Engineer: The target is a rhodanese-related sulfurtransferase from Anaerosporobacter, and this site mixes charged side chains with methionine, leucine and tyrosine. How does an antibody Fv cover the greasy parts while giving the charges partners to replace the water they lose?

Target sequence: MTFYGIKYNRMVGDIMCFETISAKALNTYMQSSSYILIDLRDYADYRRGHIPTARSIPYDDLMNNINQLDKGKKYILYCDRGSMSMLMSKELCTLGYSVINIYGGIHAYRGVLER

Starting Fv: VH: QVQLPESGPRLVKPSETLSLTCSVSGESIDRIGLYWTWIRQHPGKGLEWIGNILDEDLADYSPSLKTRLTISIDTSKNQFYLRLNSATAADTAVYYCARFIDSLMLDSDNEDDGVVWGQGTTVTVSS VL: DIVMTQSPLSLPVTPGEPASISCRSSQSLLYYSRFNLLDWYLQKPGQSPQLLIYLVSNRASGVPDRFSGSGSGTYFTLKISRVEAEDVGVYYCMQDLNGRRTFGQGTKVEIK

Analyst: The structures and binding effects here are all model predictions, so experiments might show something different. Numbering runs sequentially along each chain, with binder residues marked VH or VL. Each variant is compared with the template, the best design so far.

Engineer: What happens with glutamine in place of VH Glu56?

Analyst: Computed binding stays about level. Neither side chain at this CDR-H2 position keeps in contact with the target, which may be why the charge matters little. The template keeps glutamate.

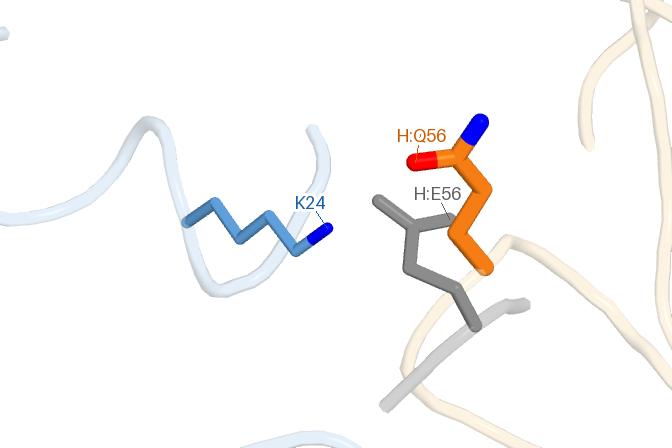
Glutamine in place of VH Glu56, with the old side chain gray, the new one orange and target Lys24 blue. Throughout, dashed lines are the polar contacts of just the one model drawn; the discussion ignores those that don't recur across predictions.

Engineer: And lysine in place of VH Tyr35?

Analyst: There is no real change in computed binding, so tyrosine stays. Its ring, in CDR-H1, only grazes target Arg81, and lysine finds no lasting partner.

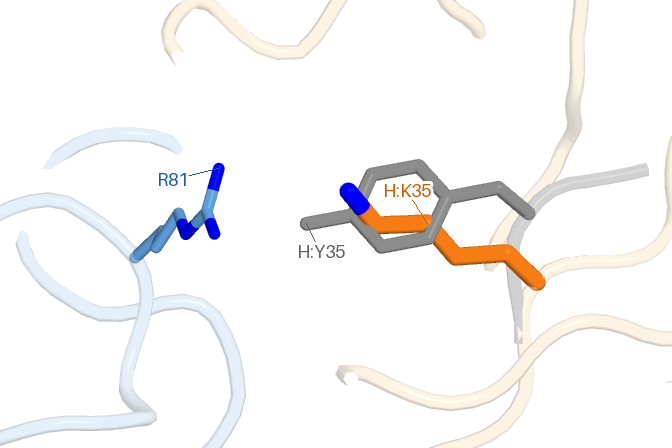
Lysine in place of VH Tyr35, with target Arg81.

Engineer: What about serine in place of VH Asp60?

Analyst: Computed binding holds steady. This CDR-H2 aspartate hydrogen-bonds to target His107, and serine gives up the contact, suggesting that the bond adds little. Exposed polar groups can often bond to water just as well. The template is unchanged.

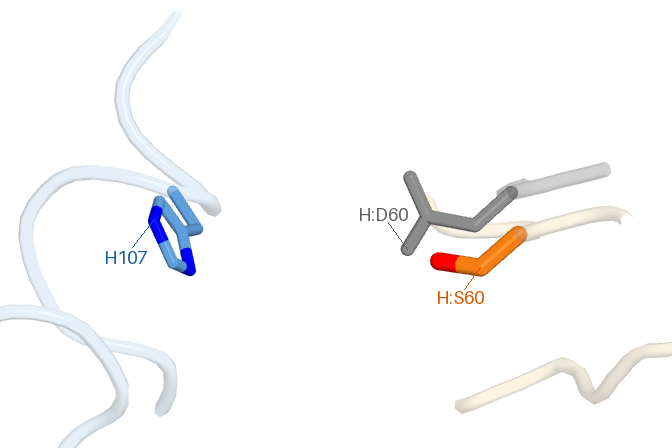
Serine in place of VH Asp60, with target His107.

Engineer: How does leucine in place of VL Phe35 fare?

Analyst: Computed binding goes down, so phenylalanine stays. Its ring, in CDR-L1, rests against target Met84 and Leu87, and leucine holds neither. Elsewhere, VL Tyr32 loses its hydrogen bond to target Asp80, and VH Asp57 no longer lies against target Lys24. Being hydrophobic is apparently insufficient here without the ring's reach and breadth.

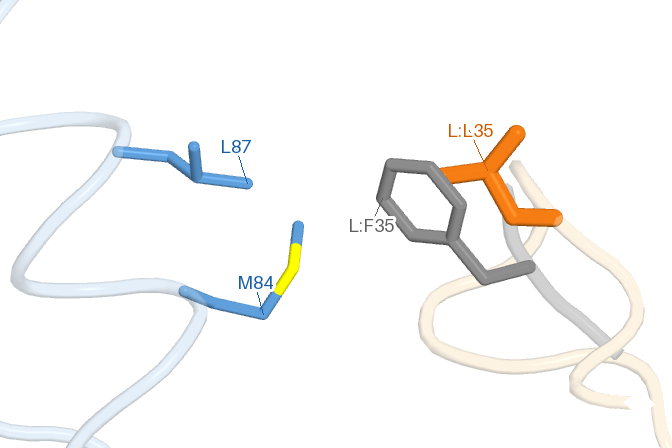
Leucine in place of VL Phe35, with target Met84 and Leu87.

Engineer: Take tyrosine in place of VH Asn110, together with lysine in place of VL Arg34.

Analyst: The pair leaves computed binding much the same and is not kept. In CDR-L1, lysine preserves arginine's salt bridge to target Asp60 and its contact with target Tyr59, as suits another long, positive side chain. VH position 110, in CDR-H3, has no stable contact either way.

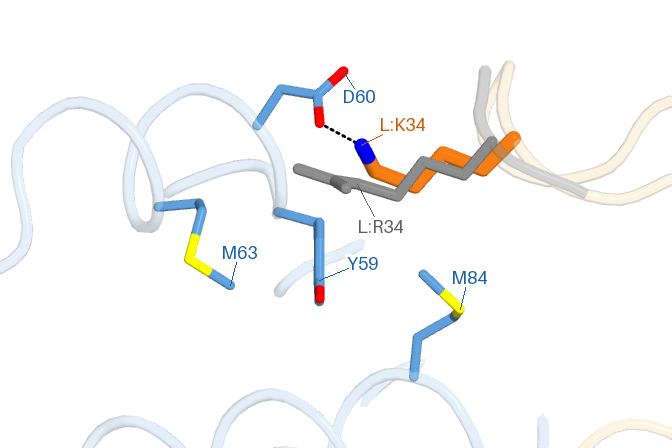
Lysine in place of VL Arg34, with target Tyr59 and Asp60.

Engineer: What comes of asparagine in place of VH Asp30 and aspartate in place of VH Gly33?

Analyst: Computed binding goes up, and this variant becomes the template. Within CDR-H1, position 30 has no settled contact before or after. Gly33 brushes target Tyr4 and Tyr103, while aspartate brushes target Met86 and Tyr103. Such faint contacts do not explain the gain, and neither edit can be credited alone.

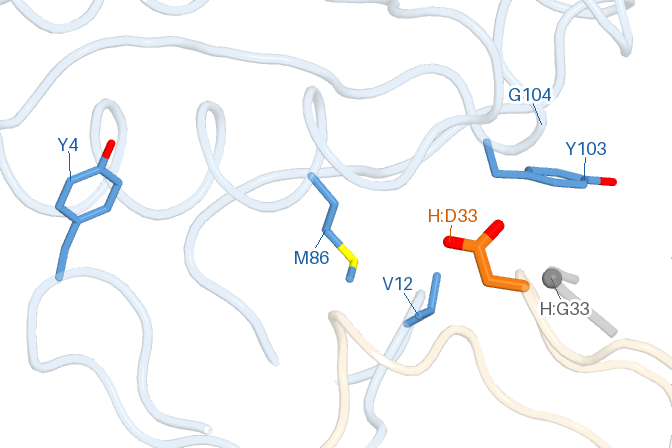
Aspartate in place of VH Gly33, with target Tyr4, Met86 and Tyr103.

Engineer: And glutamine in place of VH Asp60, with lysine in place of VH Ser108?

Analyst: Computed binding hardly moves, and neither edit is kept. The hydrogen bond to target His107 disappears again, while neither residue at position 108 in CDR-H3 engages the target. The binder also shifts, and VH Asp112 stops resting against target Arg10.

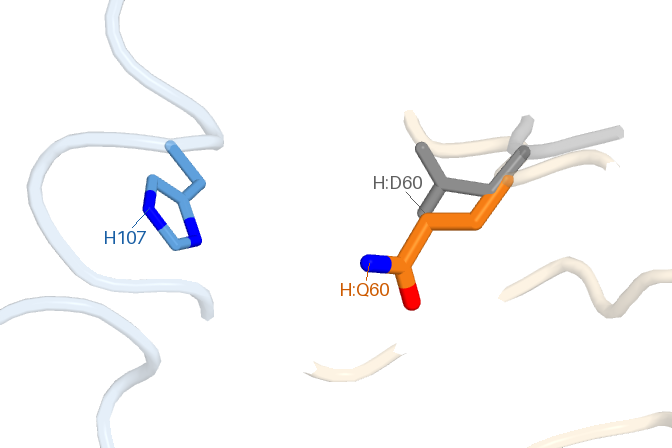
Glutamine in place of VH Asp60, with target His107.

Engineer: What does tyrosine in place of VL Gly99 do?

Analyst: It sends computed binding up. Glycine, in CDR-L3, only skims target Arg81. Tyrosine lies against target Arg81 and His107 and hydrogen-bonds to the backbone of target Asp80. The likely benefit is a ring that fills space beside flat side chains and carries a hydroxyl suited to polar surroundings. The edit joins the template.

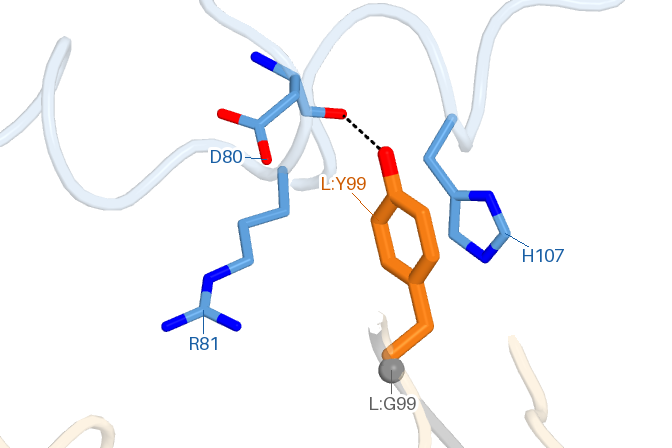
Tyrosine in place of VL Gly99, with target Asp80, Arg81 and His107.

Engineer: How about histidine in place of VL Leu97?

Analyst: Computed binding is essentially unchanged. A backbone hydrogen bond between this CDR-L3 residue and target Arg81 fades to a light touch, while VH Ile32 gains contact with target Lys7. These changes may offset each other. Leucine stays.

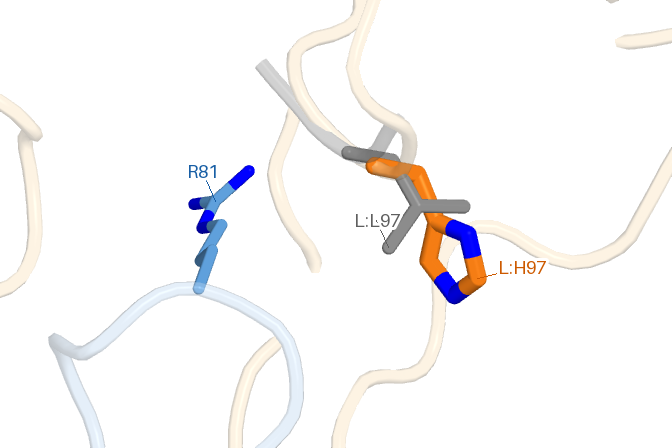
Histidine in place of VL Leu97, with target Arg81.

Engineer: And glutamine in place of VL Arg34?

Analyst: This variant roughly matches the template in computed binding, so arginine remains. The salt bridge to target Asp60 becomes a hydrogen bond, and the contact with target Tyr59 goes. A neutral polar partner seems sufficient here.

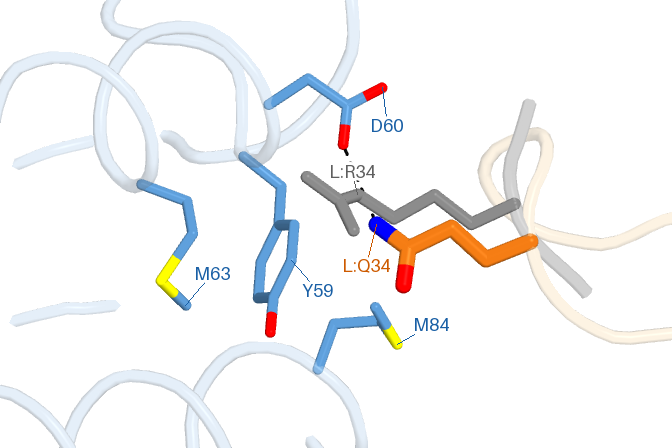
Glutamine in place of VL Arg34, with target Tyr59 and Asp60.

Engineer: What about leucine in place of VH Asp60, plus tyrosine in place of VH Asn110?

Analyst: Computed binding goes down, and both edits are dropped. Leucine trades the hydrogen bond to target His107 for nonpolar contact. Tyrosine settles against target Met11, which asparagine only grazes, and VL Tyr99 gains a hydrogen bond to target Asp80. The contacts do not explain the decline: earlier variants tolerate both losing the His107 bond and gaining this tyrosine. Leucine may suit the polar surroundings poorly, but no variant isolates it.

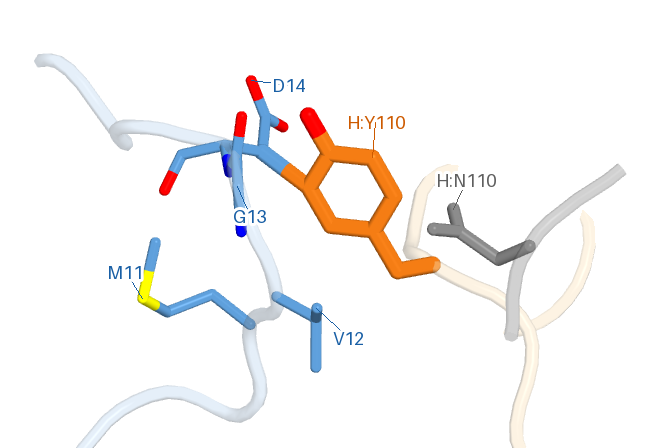
Tyrosine in place of VH Asn110, with target Met11 through Asp14 and the old binder laid onto the new pose.

Engineer: What follows from methionine in place of VH Asp33?

Analyst: Computed binding stays where it is. Methionine fits against target Gly82, Met86 and Tyr103, where aspartate makes only glancing contact, and VH Ile32 picks up target Asn9. The cost of ordering a flexible side chain may cancel the added contact. Aspartate is retained.

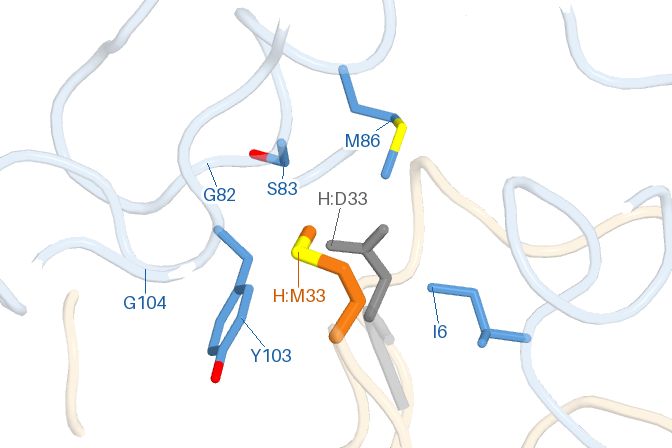
Methionine in place of VH Asp33, with target Gly82, Met86 and Tyr103.

Engineer: Take isoleucine in place of VH Leu104 and leucine in place of VH Met105.

Analyst: With this pair, computed binding goes up, and both enter the template. Beforehand, in CDR-H3, Leu104 meets target Leu87, and Met105 meets target Ser83 and Met86. Now Ile104 spans target Ser83, Met84 and Leu87, while Leu105 covers target Met86 and Leu87. VL Tyr32 also closes against target Asp80 and hydrogen-bonds to its backbone. Since both positions stay hydrophobic, better shape matching is a plausible cause, though their contributions cannot be separated.

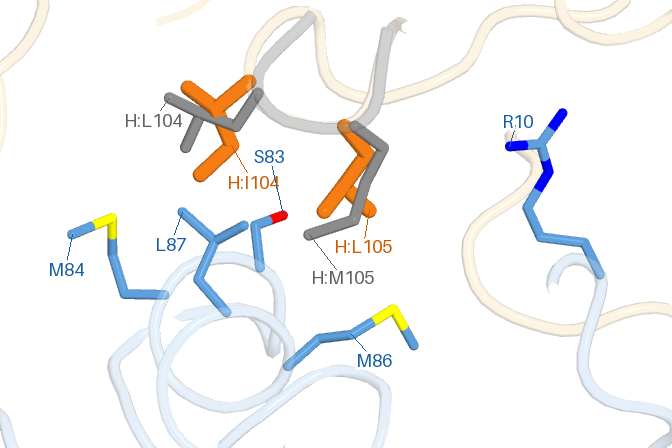
Isoleucine in place of VH Leu104 and leucine in place of VH Met105, with target Ser83, Met84, Met86 and Leu87.

Engineer: And phenylalanine in place of VH Leu34, with serine in place of VH Asp112?

Analyst: Computed binding is about the same, although the binder shifts. Position 34 in CDR-H1 holds no contact with either side chain, and serine in CDR-H3 loses aspartate's light touch on target Arg10. Neither edit is kept.

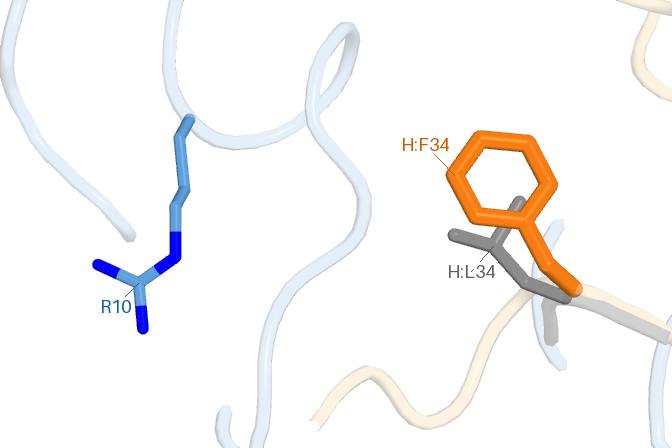
Phenylalanine in place of VH Leu34, with target Arg10.

Engineer: Which design comes out best overall?

Analyst: The template carrying VH Asn30, Asp33, Ile104 and Leu105, together with VL Tyr99. Its computed binding is far above that of the start, and its interface is predicted with confidence.

Final Fv: VH: QVQLPESGPRLVKPSETLSLTCSVSGESINRIDLYWTWIRQHPGKGLEWIGNILDEDLADYSPSLKTRLTISIDTSKNQFYLRLNSATAADTAVYYCARFIDSILLDSDNEDDGVVWGQGTTVTVSS VL: DIVMTQSPLSLPVTPGEPASISCRSSQSLLYYSRFNLLDWYLQKPGQSPQLLIYLVSNRASGVPDRFSGSGSGTYFTLKISRVEAEDVGVYYCMQDLNYRRTFGQGTKVEIK

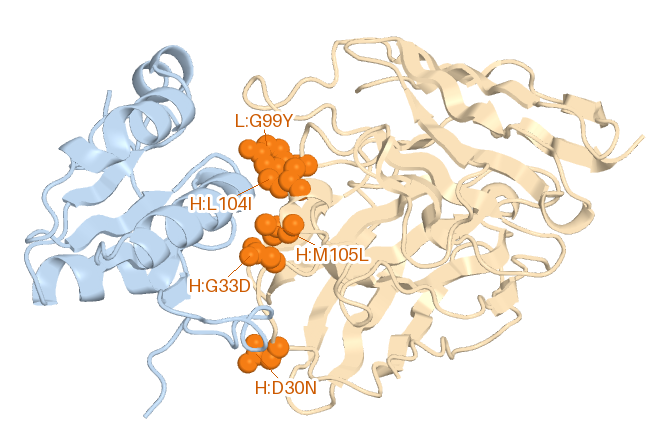
The whole final complex, with the target pale blue, the binder pale orange and side chains that differ from the start as orange spheres.

Engineer: So what does this target want from a binder?

Analyst: The predictions favor well-fitted hydrophobic cover over target Met84, Met86 and Leu87: phenylalanine at VL 35, with isoleucine and leucine at VH 104 and 105. Around target Asp80 and Arg81, they favor tyrosine at VL 99. There, VL Tyr31 and Tyr32 also hydrogen-bond to the aspartate, and VL Asp96 and VH Asp102 pair with the arginine. VH Asp55 and Asp57 meet target Lys7 and Lys24, although no variant tests these supporting residues.

VH Asn30 and Asp33 are favored as a pair, for unclear reasons. VL 34 accepts a positive or neutral hydrogen-bond donor, and VH 60 tolerates other polar residues. The predictions argue against shrinking VL Phe35 to leucine, against combining VH Leu60 with VH Tyr110, and against assuming that more contact always raises computed binding.